An exposed β-strand poses a particular chemical problem: its backbone needs hydrogen-bonding partners in the proper register, while its side chains need complementary cover. The PGRP2 amidase sequence studied here began with such a strand, in which aromatic and aliphatic residues lay beside an arginine.

Target sequence: WRFYSLLLSLGQECPAIHPRCRWGAAPYKGRPTPLQLPLGFLYVHHTYVPASPCTTFARCAANMRSMQRFHQDTQGWDDIGYSFVVGSDGYVYEGRGWHRMGAHTRGRNSRGFGVAFVGNYTATLPTEAALRTVRDELPSCALRAGLLRPDYKVLGHRQLVHTDCPGDALFGLLRTWSLPHRSPP

Starting minibinder, 66 residues: ELTVTLHVLENDKHKFNIIEWKEGDKSIYYVFYVNIDSDDYESVLIKTLRSEEEFEKYLEEIKRKY

Folding the sequences together gives this model.
Amino acid sequence: WRFYSLLLSLGQECPAIHPRCRWGAAPYKGRPTPLQLPLGFLYVHHTYVPASPCTTFARCAANMRSMQRFHQDTQGWDDIGYSFVVGSDGYVYEGRGWHRMGAHTRGRNSRGFGVAFVGNYTATLPTEAALRTVRDELPSCALRAGLLRPDYKVLGHRQLVHTDCPGDALFGLLRTWSLPHRSPP
Amino acid sequence: ELTVTLHVLENDKHKFNIIEWKEGDKSIYYVFYVNIDSDDYESVLIKTLRSEEEFEKYLEEIKRKY
């Protein structure tokens, strides 16, 4: 037998993330189910509603509170369903975070983090800053902290569930991220 | 102050990931059995433990049983 232990970071080694208290999150209503880390997947979503991108902290924070109220009060969930949400300001907003199982991708919430871009990306793309955050910065932070496997995969919501999420335009771009056989530079 | 620790107990046939949630003097241990034959290392929660003493005893039980 081998036995070893790894202390996991509590998101503070990812300085691009606004914690729950900063955007005024309501408490998690139930007892959270812990994630078994590291995870092997990032699942990309768009919020669809709110449909308009948020470009300031004040607007993004208001969107986070509005989504949380909708998920808690209308959907009857314990908390906002996403692990993280990314605004058009390029900042990450903590949803359920790295350690609590989400409610974003049916049948897969234990296997991956759910990351949503604020807006409707059926016909348009997120800002370059938001795209870089989700493609490069957030995964790099999670890898260094032992929260993602080195061989993690990025998938769109519609690859796993019957849905249009994360929108046709965003999904078209996302598929270029998952193509492993590109010519060397 | 909340701390989270991943404990791994493994051999050639079996792998257990144990997530310890510690806040102050209180700890909860979530014991997962890992399917090492799956591409994504799918895991199942098999036990919840509520003290370090229970955790140490359960590690010995795993070593004897598996």
């Amino acid at each position: 037998w081998r036995f070893y232990s790894l202390l996991l970071s509590l998101g503070q080694e990812c300085p691009a993330i606004h914690p729950r208290c900063r955007w005024g999150a309501a408490p998690y209503k139930g007892r959270p189910t812990p994630l078994q880390l590291p995870l092997g997947f990032l699942y990309v979503h768009h919020t669809y509603v709110p449909a308009s991108p948020c470009t300031t902290f004040a607007r993004c924070a208001a969107n986070m509170r509005s989504m949380q109220r909708f998920h808690q009060d209308t959907q009857g969930w314990d908390d906002i369903g996403y692990s993280f949400v990314v605004g058009s300001d390029g900042y990450v907003y903590e949803g359920r975070g790295w350690h609590r199982m989400g409610a974003h991708t049916r049948g897969r919430n234990s296997r991956g983090f759910g990351v949503a871009f604020v807006g409707n990306y059926t016909a348009t793309l997120p800002t370059e800053a938001a795209l870089r955050t989700v493609r490069d910065e957030l995964p790099s932070c999670a890898l260094r902290a032992g929260l993602l496997r080195p061989d993690y995969k990025v998938l769109g919501h519609r690859q796993l569930v019957h849905t249009d999420c994360p929108g046709d335009a965003l999904f078209g771009l996302l598929r270029t991220w998952s193509l492993p056989h590109r010519s060397p530079p | 102050e909340l701390t989270v620790t991943l404990h791994v107990l493994e051999n050639d046939k079996h792998k257990f990931n144990i997530i310890e949630w510690k806040e102050g003097d209180k700890s909860i241990y979530y014991v997962f059995y890992v399917n090492i034959d799956s591409d994504d290392y799918e895991s199942v929660l098999i036990k919840t433990l509520r003290s370090e003493e229970e955790f140490e005893k359960y590690l010995e039980e795993i070593k004897r049983k598996y």

The binder's first strand paired with target residues Arg2 to Leu8, and its helix covered target Trp1 and Phe3. All structures and outcomes were computed, and none was tested by experiment. Each mutation was compared with the baseline, the best design up to that point.

## Trial 1: Position 10

Applied to this binder, glutamate 10 to arginine was predicted to be neutral for binding and was not retained. This first-strand residue exchanged its salt bridge with target Arg2 for packing against a like charge, but kept their backbone hydrogen bond. The salt bridge therefore seemed dispensable.

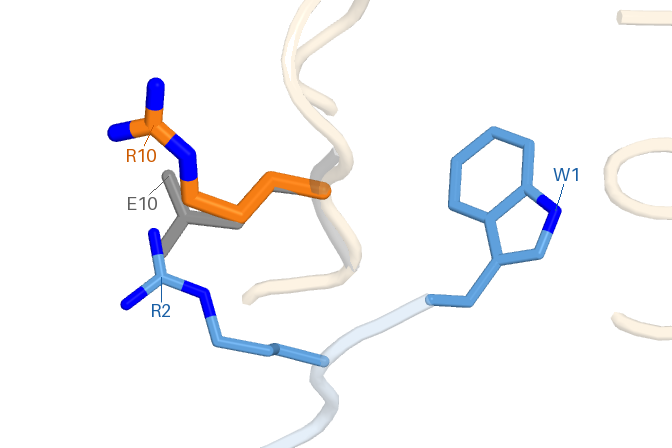
Glutamate 10 (gray, old) to arginine (orange, new), with target Trp1 and Arg2 in blue. Only one of the repeated predictions is pictured each time, with dashes for its possible hydrogen bonds; the discussion ignores those that don't recur across predictions.

## Trial 2: Position 8

Valine 8 to phenylalanine left the binder about equally potent in the prediction, and the baseline stood. Both residues paired with the backbone of target Tyr4 and rested against that residue, so the larger ring apparently added little.

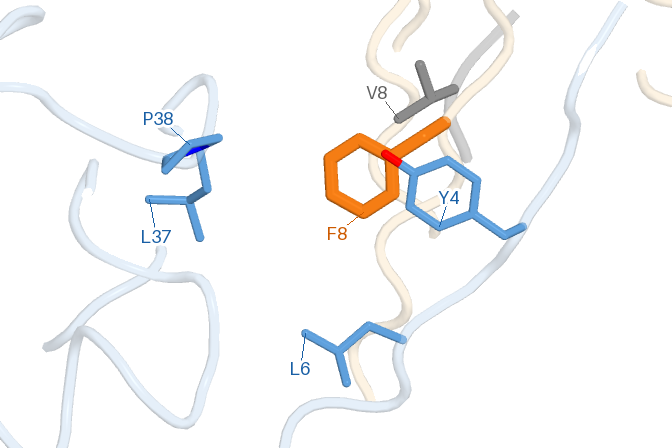
Valine 8 to phenylalanine, with target Tyr4, Leu6, Leu37 and Pro38.

## Trial 3: Position 45

With leucine 45 changed to phenylalanine, the target was expected to be held more tightly, and the mutation entered the baseline. Neither residue, on the fourth strand, touched the target consistently, and binder Phe16 lost contact with target Trp1. The contacts did not explain the gain.

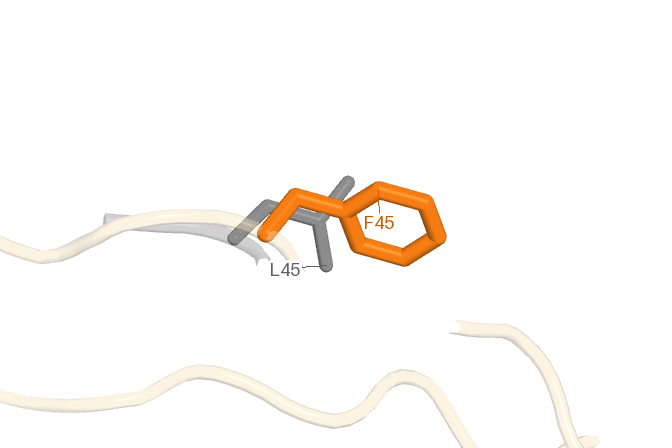
Leucine 45 to phenylalanine, with no target residue near enough to draw.

## Trial 4: Position 32

Phenylalanine 32 to tyrosine was a probable impairment of modelled binding and was discarded. The third-strand phenylalanine had lain against target Pro34 and Gln36, whereas tyrosine found no lasting partner. Its hydroxyl may have been costly to remove from water.

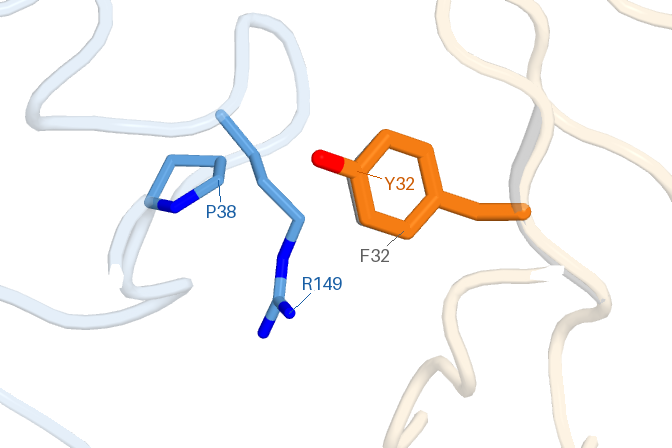
Phenylalanine 32 to tyrosine, with target Pro38 and Arg149.

## Trial 5: Position 11

After asparagine 11 to glutamate, predicted binding moved downward, so asparagine stayed. Either loop residue touched target Trp1, but the binder shifted and its Phe16 regained that tryptophan. These contacts left it unclear why the charged residue fared worse.

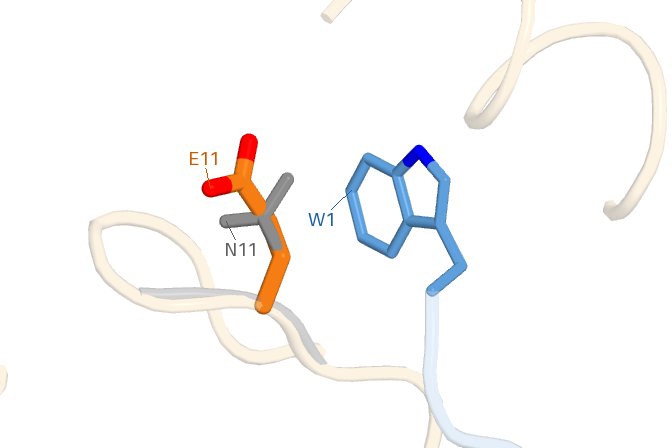
Asparagine 11 to glutamate, beside target Trp1.

## Trial 6: Position 26

Lysine 26 to tyrosine was predicted to benefit binding and was carried forward. The third-strand lysine had no stable target contact, while tyrosine lay against target Pro19, plausibly because aromatic faces suit proline rings. The binder also repositioned: its Leu2 and Thr3 reached target Cys14 and Leu7, its Val4 paired with the backbone of target Ser9, and its Trp21 left target His99.

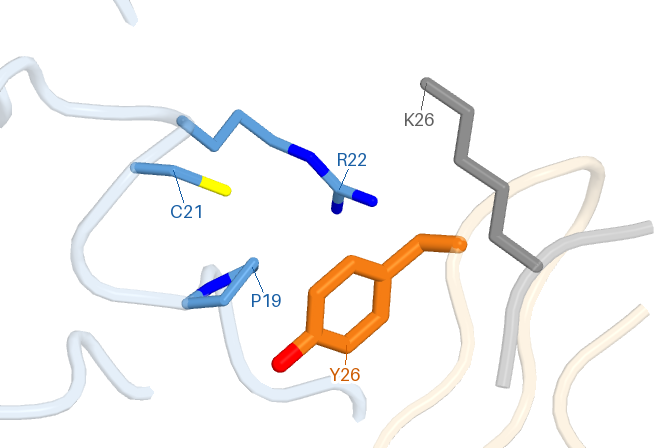
Lysine 26 to tyrosine, with target Pro19, Cys21 and Arg22.

## Trial 7: Position 32

On the new baseline, phenylalanine 32 to tyrosine rendered the binder far less potent in the prediction and was rejected. Phenylalanine now sat against target Leu37 and Leu147, a nonpolar setting likely to disfavor a hydroxyl. Tyrosine only grazed target Pro38, and the binder moved, surrendering its recently gained first-strand contacts.

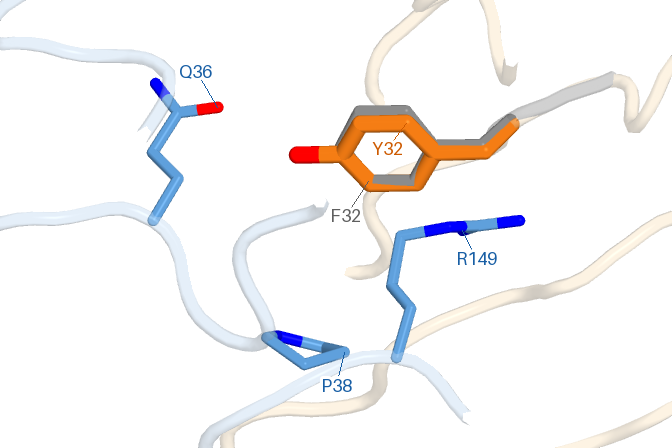
Phenylalanine 32 to tyrosine, with target Gln36, Pro38 and Arg149.

## Trial 8: Position 43

With serine 43 changed to glycine, the target was expected to be held far more weakly, and serine was kept. The backbone hydrogen bond from this fourth-strand position to target Leu37 disappeared as the binder shifted. Glycine can form the same bond, so its flexibility may have loosened the strand.

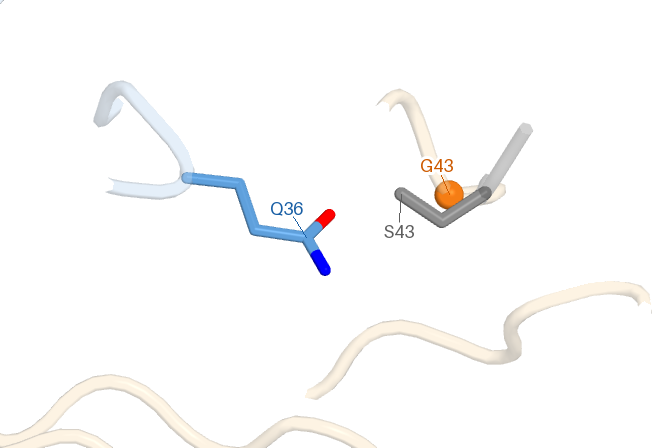
Serine 43 to glycine, near target Gln36.

## Trial 9: Position 9

Leucine 9 to glutamine was a probable large impairment of computed binding and was dropped. Glutamine still touched target Trp1 and Phe3, but a polar amide presumably complemented those rings less well than leucine. Elsewhere, binder Val4 and Trp21 left target Cys141, and binder Phe16 replaced His14 against target Trp1.

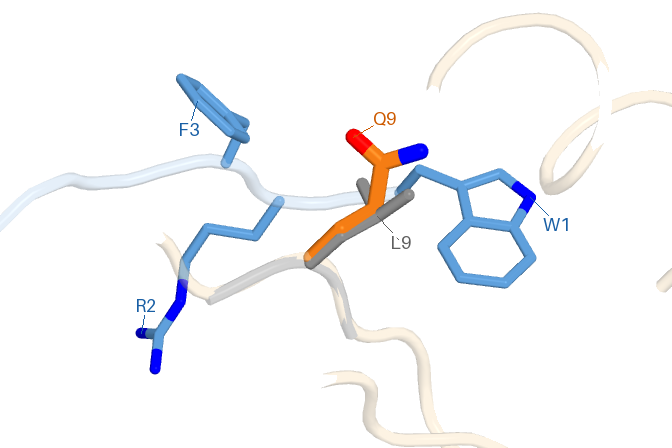
Leucine 9 to glutamine, with target Trp1, Arg2 and Phe3.

## Trial 10: Position 21

After tryptophan 21 to tyrosine, predicted binding moved sharply upward, giving a new baseline. On the second strand, tryptophan had contacted target Ile17, Trp98 and Cys141. Tyrosine kept Ile17, left Cys141, reached target Pro19 and hydrogen-bonded to Trp98. Binder Leu2 also moved from target Cys14 to His18 and Tyr91. The smaller ring with its polar tip probably fitted better, although the neighboring rearrangement may have contributed.

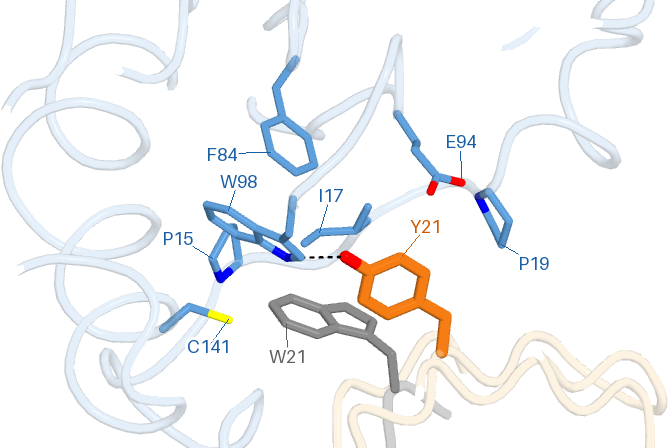
Tryptophan 21 to tyrosine, with target residues including Ile17, Pro19, Trp98 and Cys141.

## Trial 11: Position 8

Valine 8 to isoleucine was predicted to be neutral for binding, and valine remained. Backbone pairing and packing with target Tyr4 persisted, as they had with phenylalanine, suggesting that this position tolerated hydrophobic residues of different sizes.

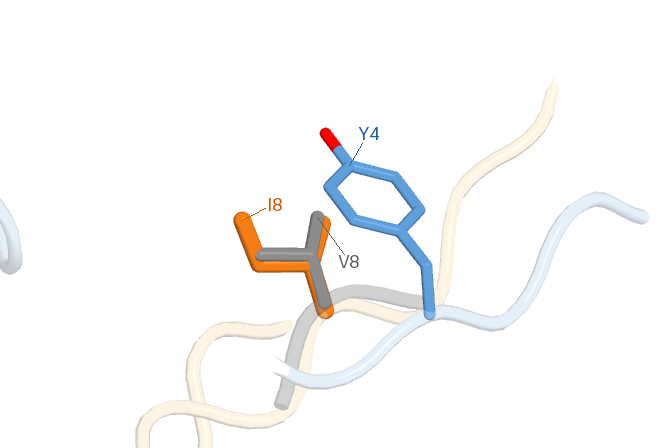
Valine 8 to isoleucine, beside target Tyr4.

## Trial 12: Position 30

Tyrosine 30 to asparagine made the modelled binder far less potent and was not adopted. The third-strand tyrosine had hydrogen-bonded to target Glu94 and lain against both Glu94 and His99. Asparagine, probably too short to reach, kept none of this. The binder shifted, and its Leu2 lost target Ala16, His18 and Tyr91.

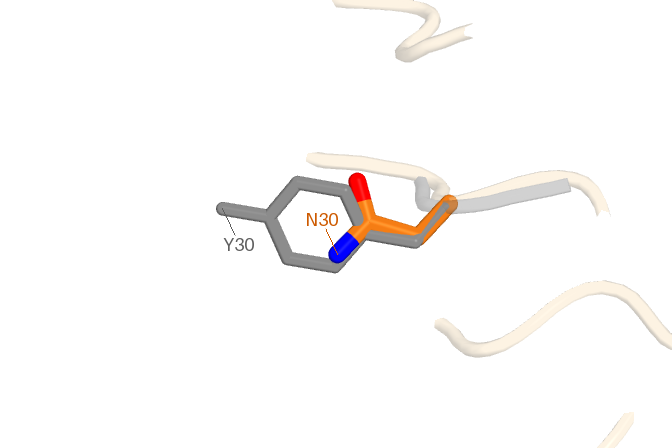
Tyrosine 30 to asparagine, with no target residue near enough to draw.

## Trial 13: Position 23

With glutamate 23 changed to aspartate, the target was expected to be held about equally tightly, leaving the baseline unchanged. The shorter second-strand acid lost a hydrogen bond to target His18 but preserved packing and a salt bridge with target Arg22, which apparently sufficed.

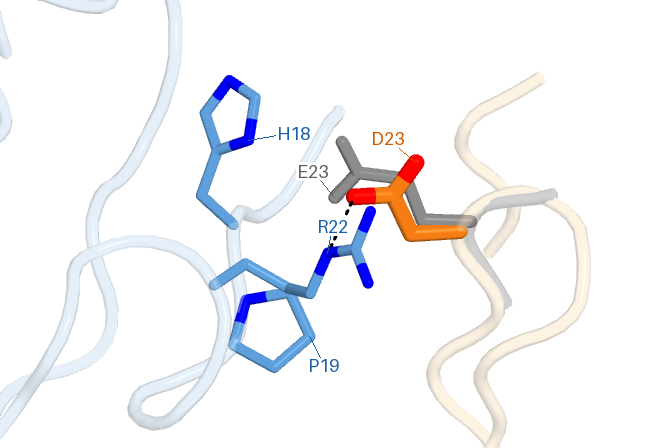
Glutamate 23 to aspartate, with target His18, Pro19 and Arg22.

## Trial 14: Position 10

Glutamate 10 to valine was a probable large impairment of modelled binding and was set aside. Valine kept backbone pairing and packing with target Arg2 but lost the salt bridge, and the binder moved, displacing its Leu2. Since arginine had been tolerated on an earlier baseline, the likelier need was a long, polar side chain of either charge.

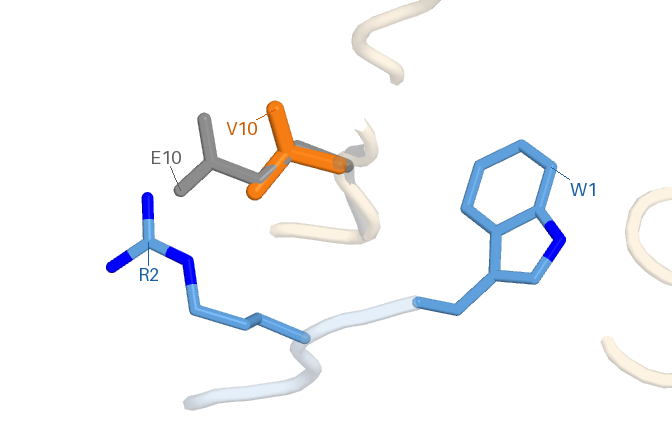
Glutamate 10 to valine, with target Trp1 and Arg2.

## Trial 15: Position 32

After phenylalanine 32 to tyrosine on this baseline, predicted binding moved steeply downward, and phenylalanine stayed. Tyrosine retained target Leu37 and His99 and even hydrogen-bonded to the latter, but lost target Leu147, while binder Leu6 left target Ala145. The new bond apparently could not repay the disturbed nonpolar packing.

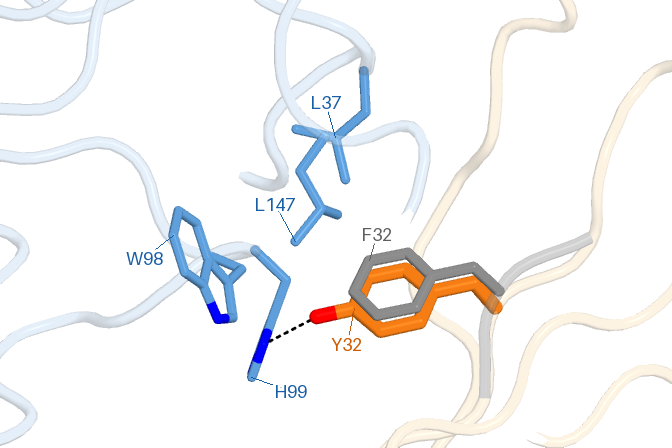
Phenylalanine 32 to tyrosine, with target Leu37, Trp98, His99 and Leu147.

## Trial 16: Position 43

Serine 43 to glutamate was predicted to be highly detrimental to binding and was rejected. The binder shifted, and glutamate formed a salt bridge with target Arg182 in place of the backbone bond to target Leu37. Glycine had also lost that bond, suggesting that serine supported a local geometry that neither substitute preserved.

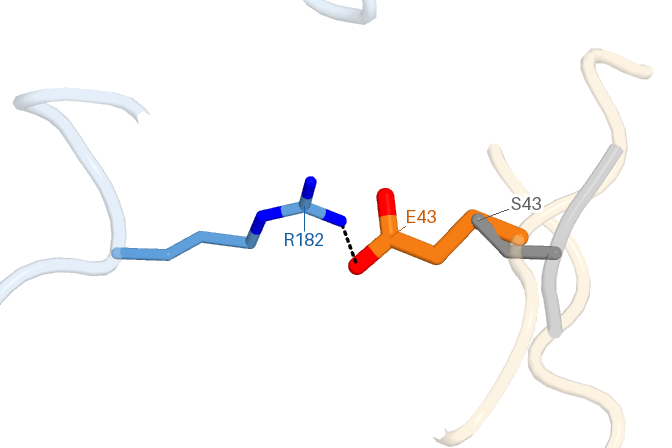
Serine 43 to glutamate, beside target Arg182.

## The resulting interface

The best design combined leucine 45 to phenylalanine, lysine 26 to tyrosine and tryptophan 21 to tyrosine. It was predicted to bind far better than the starting design, through a confidently modelled interface in which binder Phe45 now touched target His99.

Final sequence: ELTVTLHVLENDKHKFNIIEYKEGDYSIYYVFYVNIDSDDYESVFIKTLRSEEEFEKYLEEIKRKY

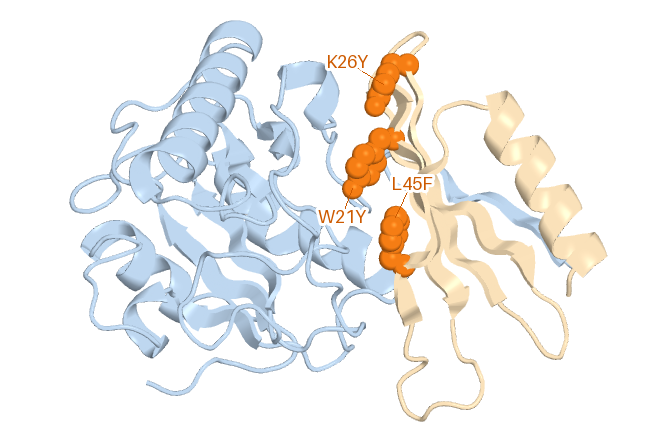
The final complex, with the target pale blue, the binder pale orange and the mutated side chains as orange spheres.

The predictions favored a binder strand paired along target Arg2 to Ser9. On that strand, they favored leucine at position 9 against target Trp1 and Phe3, and a long, polar residue at 10. Position 8 accepted each hydrophobic residue tried, and position 23 on the next strand accepted either acid opposite target Arg22.

Beyond the paired strand, they favored specific aromatic residues on the binder: Tyr21 and Tyr26 around target Pro19, Tyr30 reaching target Glu94, Phe45 beside target His99, and Phe32 against target Leu37 and Leu147. Binder Ser43 maintained a further backbone link to target Leu37. The changes they disfavored in the binder were glutamine at 9, valine at 10, glutamate at 11, a short amide at 30, a ring hydroxyl at 32, and glycine or glutamate at 43.